# Designing a minibinder against a histidine phosphatase family protein

The target is a histidine phosphatase family protein from Chloroflexota.

Target sequence: MKNLLLMRHAKSSFKEGEMPDFERPLSKRGEKDAPRMGKLLKDKNLVPDLILSSTAVRASRTAELVAEKCGYKGEIVYIQSLYLGEPEAYLEALRDLKDEDDRLQTVLVIGHNPGLESLLQLLTDHLDCLPTSAIAYLKVPVRSWSALTPQIIAGLENLWRPRDLK

Starting minibinder: MKVELLEELEVKKSKSGSIGTITHYYLARVDGVEYLVIVEIISWKEGEKPTFFLQPLDGEEVDEKTLKEHQEAFREFFKERQ

Folding the sequences together gives this model.
């Protein structure tokens, strides 16, 4: 049984002119919410063994803030195909994990909608929305990440939103 | 709950390894609220499964509960058309 944490990046800013979408930073609200979700993971004993993130600025900044606050000590693995990626990009990133010693029990993936919400639906059959900074906690019935397929039925153990804290 | 398919827009295909995706874009109305609907049909060796994402159009305000209910309604509508 593996723990999969699906997190949509924190709230981003529209303003500051004509910058490319890839470079859009977090808003002030996003800068506040991301660490709160990191603290949640620490408090729930769900500190990831590995963090996978989209390469977009808003996703990487979310990952950094979460990692710092939850006490994650590893490197964050940035994967370009998760930037506005389709569900299959997320599945292949997880399936490609090398976990021969069963060290990757808890994996956090930080990405974007609609692909991330589609992945949640695919694995759990739940149509819950995944707003910015939200974390869906899934129990995935596999012994190895390489065994993950679209046929797997994962349990949705919890879905946390920054507004649900405090 | 009333689901109206307004227009079929675009279809895209993608593939990664043995997993393929056909993405349909629709304009739809659910209980008077208009959406861009993204249906991703994910296929692999043993089957296929659709996923549903409803994005409210500009000017629409929809809370999470309503959005979930509308996504469920569109899923049922989509299944009946199969």
């Amino acid at each position: 049984m593996k723990n999969l944490l699906l997190m949509r990046h924190a709230k981003s800013s529209f303003k500051e002119g004509e910058m490319p979408d890839f470079e859009r930073p977090l808003s002030k609200r996003g800068e506040k919410d991301a660490p709160r979700m990191g603290k949640l993971l620490k408090d729930k004993n769900l500190v990831p063994d590995l963090i996978l993130s989209s390469t977009a600025v808003r996703a990487s900044r979310t990952a950094e803030l979460v990692a710092e606050k939850c006490g994650y000590k590893g490197e964050i693995v940035y994967i370009q195909s998760l930037y506005l990626g389709e569900p299959e990009a997320y599945l292949e990133a997880l399936r490609d994990l090398k976990d021969e010693d069963d060290r990757l029990q808890t994996v956090l993936v930080i990405g974007h909608n609609p692909g991330l919400e589609s992945l949640l639906q695919l694995l759990t059959d739940h149509l819950d929305c995944l707003p910015t900074s939200a974390i869906a906690y899934l129990k995935v019935p596999v012994r190895s990440w390489s065994a993950l397929t679209p046929q797997i039925i994962a349990g949705l153990e919890n879905l946390w939103r920054p507004r649900d804290l405090k | 709950m009333k689901v109206e398919l307004l227009e079929e827009l675009e279809v895209k295909k993608s593939k990664s390894g043995s997993i393929g995706t056909i993405t349909h874009y629709y304009l739809a109305r659910v209980d008077g609220v208009e959406y861009l609907v993204i249906v991703e049909i994910i296929s692999w060796k043993e089957g296929e499964k659709p996923t549903f994402f409803l994005q409210p159009l500009d000017g629409e305000e929809v809370d999470e509960k309503t959005l979930k209910e509308h996504q469920e309604a569109f899923r049922e509508f989509f299944k009946e058309r199969q």

All structures and changes in binding described here are computed, not measured.

## The binder's sheet and helix

Round 1. What happens when the binder takes K15E in strand 1 and L67M in the helix?

Prediction: The pair is computed to be unfavorable, so the starting design remains the reference, the best design so far. There, K15 grazes target E88 and L67 rests against target C129. The variant cannot be placed reliably on the target. A new negative charge near E88 could be repelled, but the methionine may also be responsible.

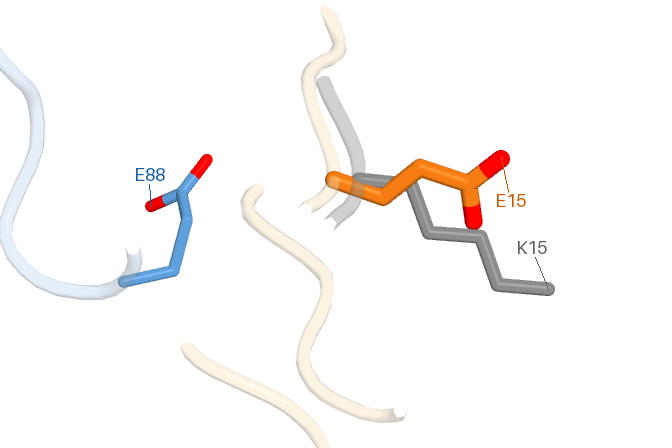
K15E beside target E88, with the old side chain gray, the new one orange and target residues blue. Throughout, dashed lines are the polar contacts of just the one model drawn; the text follows the consensus of the predictions, so the two can differ.

Round 2. How does the binder fare with G20T in strand 2 and I42V in strand 3?

Prediction: These edits are predicted to improve binding, and both enter the reference. Position 20 has no consistent target contact before or after. The smaller V42 still touches target L122 but gives up target P87. The contacts do not explain the gain. Threonine generally suits a strand better than glycine, so a steadier sheet is one possibility.

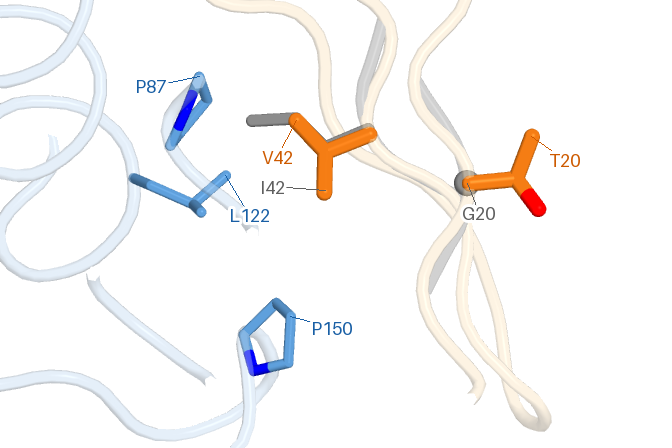
I42V and G20T, with target P87, L122 and P150.

Round 3. What about T21A in strand 2, with V42I restoring the isoleucine?

Prediction: The combination is computed to be about neutral and is not kept. Alanine lacks the hydroxyl that lets T21 hydrogen bond to target E88, while I42 reaches beyond target L122 to P87 and P150. Elsewhere, binder S14 gains a hydrogen bond to target E86, and binder E40 and T51 lose theirs to target S118. Gains and losses may cancel.

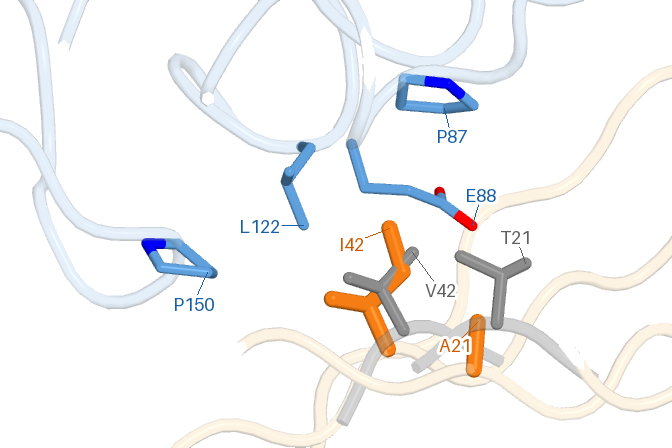
V42I and T21A, with target P87, E88, L122 and P150.

Round 4. What follows from V42L in strand 3 and E64W in the helix?

Prediction: Together they are predicted to impair binding severely, and the reference stands. L42 adds contact with target P87, but binder I19 loses target L91. E64 lies against target P131 and forms a salt bridge with R161, whereas W64 touches only target R163. The lost charge pair is a plausible cost, though the leucine may contribute.

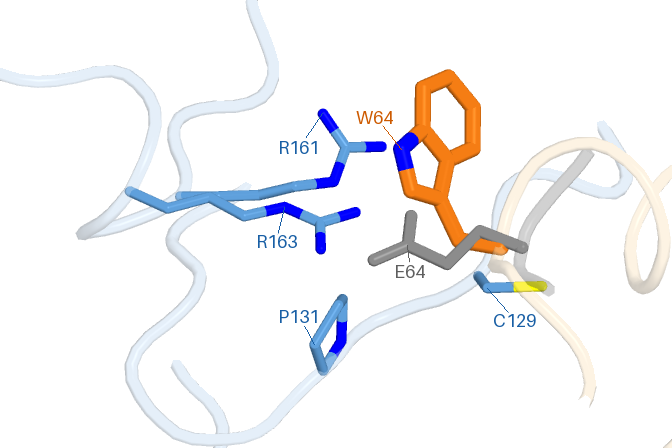
E64W, with target C129, P131, R161 and R163.

## Across the strands

Round 5. What does I38Y, alone in strand 3, do?

Prediction: It is computed to be strongly unfavorable and is dropped. I38 brushes target P114, while Y38 finds no lasting contact. Binder F53 also loses target N113, and binder E64 no longer lies closely against target R161, although binder V42 gains target P150. The bulky ring may shift how the binder sits, so even a lightly touching position can matter.

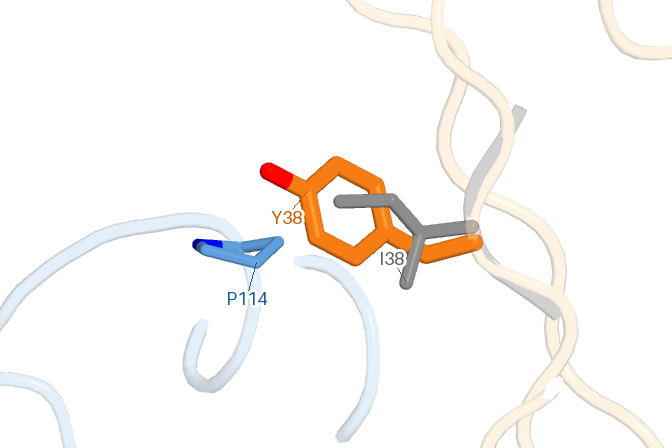
I38Y beside target P114.

Round 6. How do I19N in strand 2 and W44M in strand 3 compare with the reference?

Prediction: A large impairment of binding is predicted, and neither edit stays. In the reference, I19 nestles against target E88, L91 and P150, and W44 covers target P150 and Q151. The variant has no dependable binding arrangement. A polar amide and a slimmer chain probably cover this partly hydrophobic patch poorly, but their effects cannot be separated.

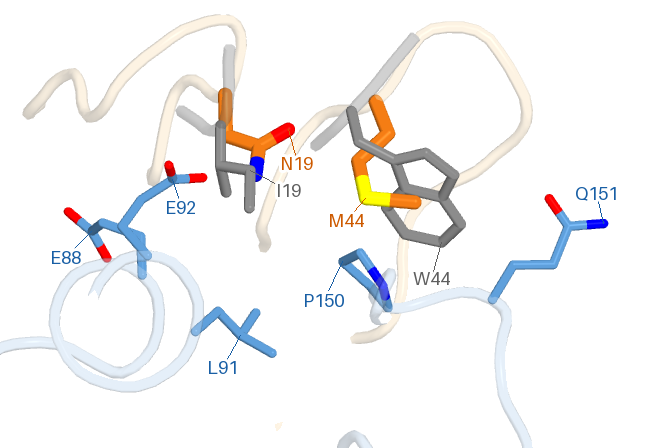
I19N and W44M laid onto the earlier design's pose, with target E88, L91, E92, P150 and Q151.

Round 7. Suppose I19S is paired with T51V in strand 4?

Prediction: This pairing is computed to be highly unfavorable and is set aside. Its position on the target is uncertain. Serine removes most of the hydrocarbon that I19 presents to target L91 and P150. T51 touches target S118, Q121 and L122 and hydrogen bonds to S118, which valine's side chain cannot do despite its similar shape. Either loss could matter.

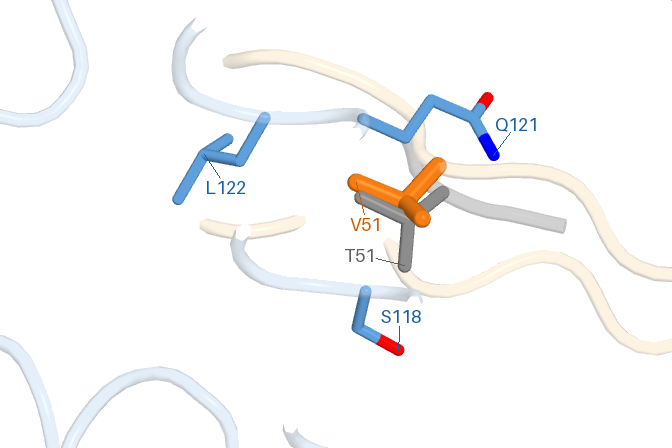
T51V, with target S118, Q121 and L122.

Round 8. What comes of F52L in strand 4 and L67F in the helix?

Prediction: The exchange is predicted to impair binding greatly, leaving the reference unchanged. No trustworthy complex emerges. F52 hydrogen bonds to target Q121 through its backbone, which leucine could also do, so its ring may instead support the binder's fold. Alternatively, phenylalanine may be too large where L67 meets target C129.

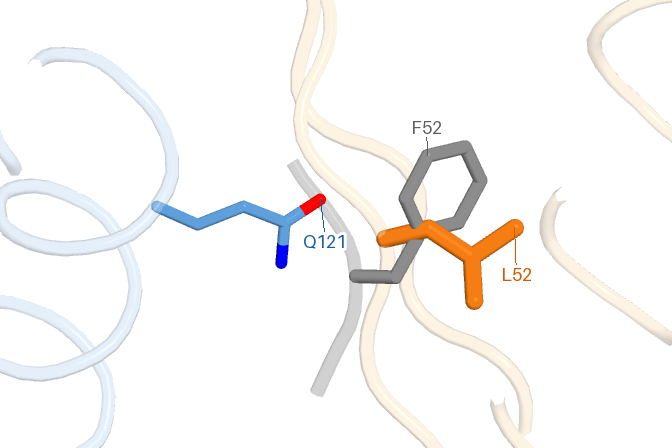
F52L beside target Q121.

## The acidic patch and the flanking contacts

Round 9. What is the effect of S16R in strand 1?

Prediction: Binding is predicted to stay about the same, and the edit is not adopted. S16 touches target E88, and the longer arginine reaches target A89 too. It forms no salt bridge despite the nearby acid, which may be why the extra reach brings no clear benefit.

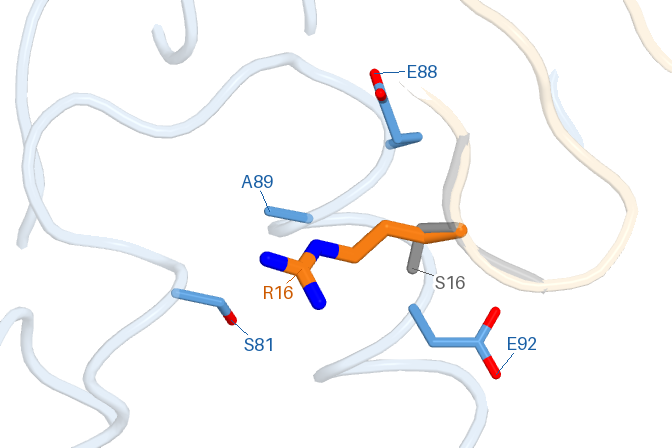
S16R, with target S81, E88, A89 and E92.

Round 10. And E64L by itself, in the helix?

Prediction: The edit is computed to be unfavorable, so E64 stays. Leucine preserves the contacts with target P131 and R161 but cannot form the salt bridge to R161. This suggests that the position needs its negative charge, in keeping with the tryptophan variant of round 4.

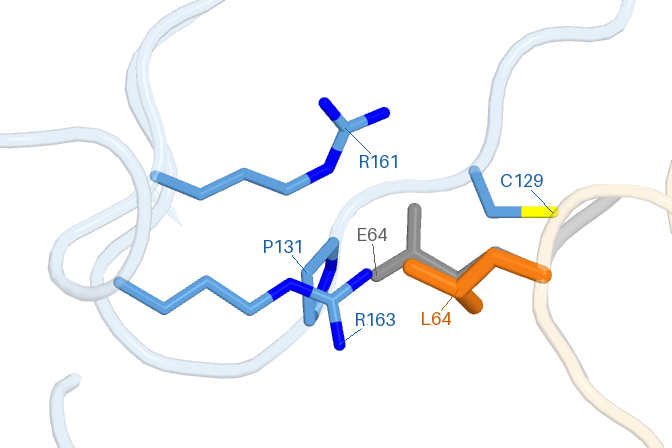
E64L, with target C129, P131, R161 and R163.

Round 11. What if S16R comes with T23K in strand 2?

Prediction: The two are predicted to impair binding and are discarded. R16 now forms a salt bridge with target E92, and K23 forms one with target E86, which threonine only skims. Meanwhile, binder F53 loses target N113. Since S16R alone is about neutral, suspicion falls on T23K or the combination. New salt bridges may not repay the cost of shedding water and restraining long side chains.

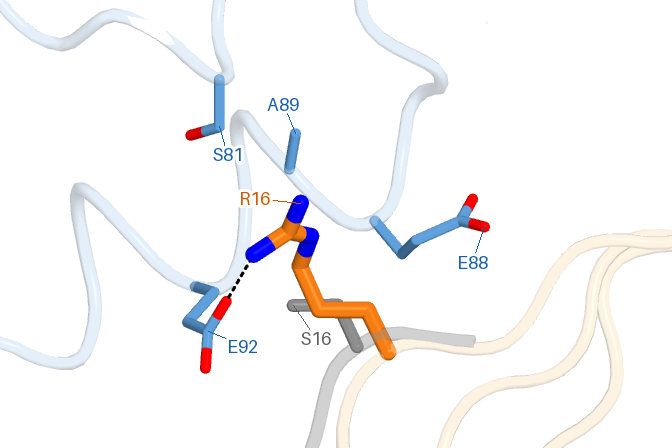
S16R, with target S81, E88, A89 and E92.

Round 12. How does the binder respond to T51Y in strand 4 and K68H in the helix?

Prediction: The result is computed to be very unfavorable, and the reference holds. The variant has no reliable placement. Tyrosine may crowd the site T51 occupies among target S118, Q121 and L122. K68 lies against target L127 and forms a salt bridge with D128, which a shorter, mostly uncharged histidine is unlikely to maintain.

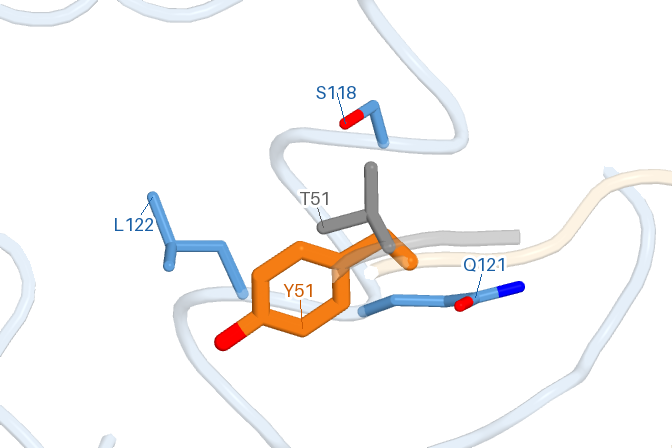
T51Y, with target S118, Q121 and L122.

## The middle of the sheet and the helix beside it

Round 13. What does E40N in strand 3 bring?

Prediction: This edit is computed to be favorable and joins the reference. E40 holds a negative charge close to target E86. The neutral N40 hydrogen bonds to E86 instead, while keeping the contact with target P87 and the hydrogen bond to target S118. Binder S16 also gains contact with target E92. Turning a repulsion into a hydrogen bond is the likely benefit.

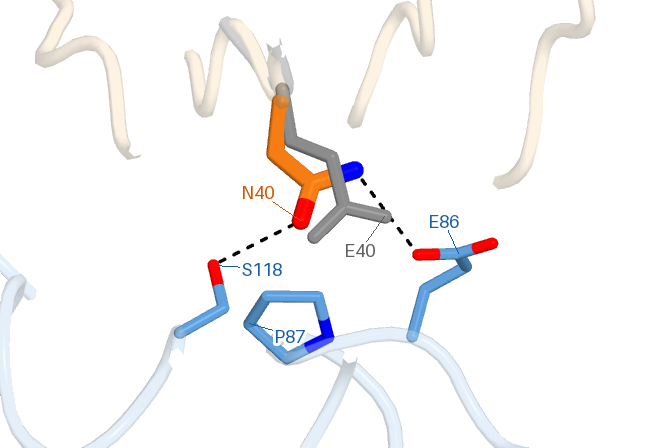
E40N, with target E86, P87 and S118.

Round 14. What about F53H in strand 4 with Q71P in the helix?

Prediction: Binding is predicted to be impaired, and neither edit is carried forward. F53 spans target N113, P114 and E117, whereas H53 keeps P114 and hydrogen bonds to E117 but loses N113. P71 touches target L127 without glutamine's hydrogen bond to its backbone. The sheet gains some contacts, but binder L67 loses target C129, and binder K68 and E72 lose target L127. That pattern suggests proline distorts the helix, though histidine may share the cost.

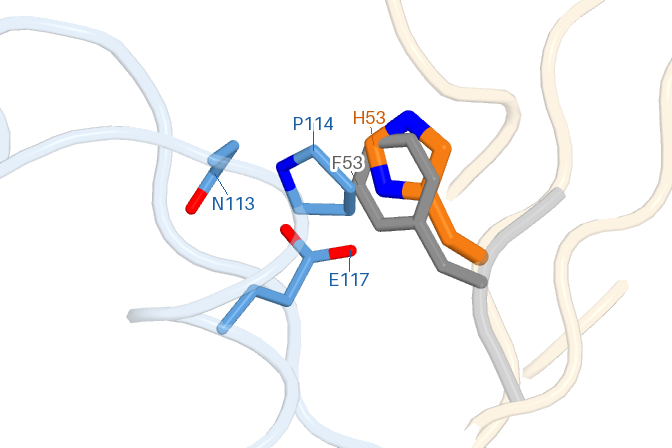
F53H, with target N113, P114 and E117.

Round 15. Where do W44K in strand 3 and K68E in the helix lead?

Prediction: They are predicted to impair binding sharply and are left behind. No convincing arrangement on the target is found. Lysine replaces the broad ring over target P150 and Q151 with a thin charged chain, and glutamate puts a like charge where K68 pairs with target D128. Either could account for the outcome.

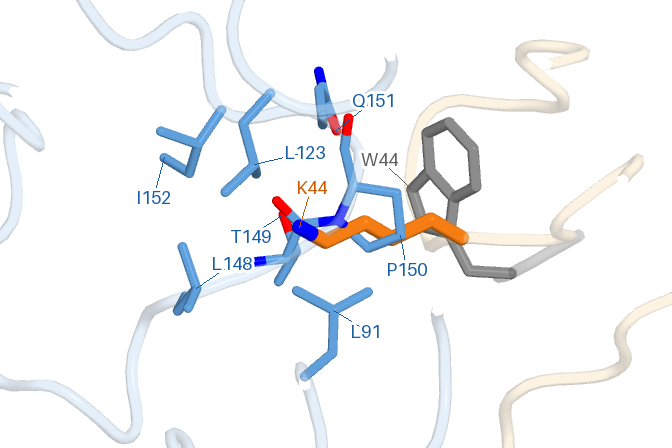
W44K laid onto the earlier design's pose, with target L91, L123, L148, T149, P150, Q151 and I152.

Round 16. How do T21S in strand 2 and Q71K in the helix perform?

Prediction: The pair is predicted to improve binding and becomes the reference. S21 retains the hydrogen bond to target E88. K71 preserves the hydrogen bond to the backbone of target L127 and adds a salt bridge with target E117, while binder W44 gains target T149. The new charge pair is an attractive explanation, but neither edit is tested alone.

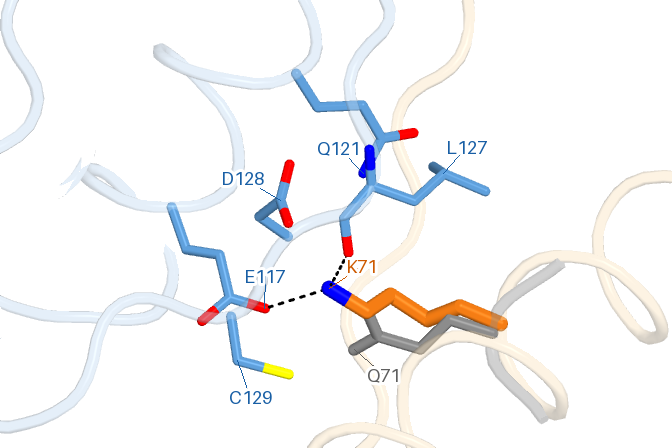
Q71K, with target E117, Q121, L127, D128 and C129.

## The whole interface

The best design carries G20T, T21S, E40N, I42V and Q71K. Its interface is modelled with confidence, and its predicted binding is far better than that of the starting design.

Final minibinder: MKVELLEELEVKKSKSGSITSITHYYLARVDGVEYLVIVNIVSWKEGEKPTFFLQPLDGEEVDEKTLKEHKEAFREFFKERQ

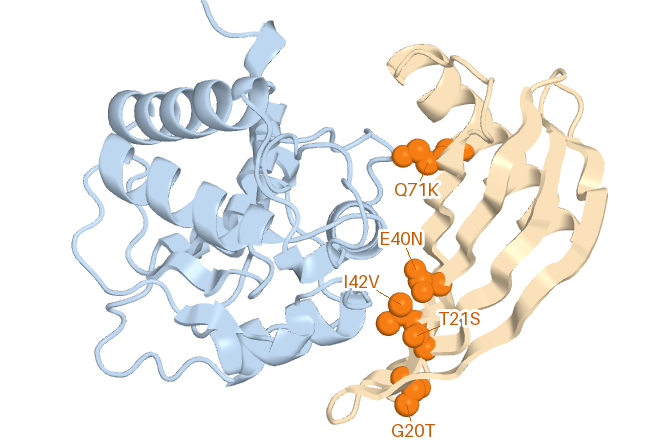
The final complex, with the target pale blue, the binder pale orange and side chains that differ from the start as orange spheres.

At the target's acidic E86 and E88, the predictions favor neutral hydrogen-bonding groups on the binder: asparagine at 40 and hydroxyls at 14 and 21. Around target L91, L122 and P150, they favor hydrophobic cover from binder I19, V42 and W44. Near target P114 and S118, they favor keeping binder I38, T51 and F53, with the backbone of F52 bonding to target Q121.

Along the binder's helix, the predictions favor complementary charges: E64 for target R161 and R163, K68 for target D128, and K71 for target E117. Binder L67 supplies a nonpolar contact with target C129.

The clearest things to avoid, each tested alone, are an acid at binder position 40, tyrosine at 38 and an uncharged leucine at 64. Paired edits also caution against polar replacements at 19, loss of the ring at 44, bulk at 51, loss of the positive charge at 68 and proline within the helix. Adding basic residues at 16 and 23 brings no predicted gain, even when they form salt bridges.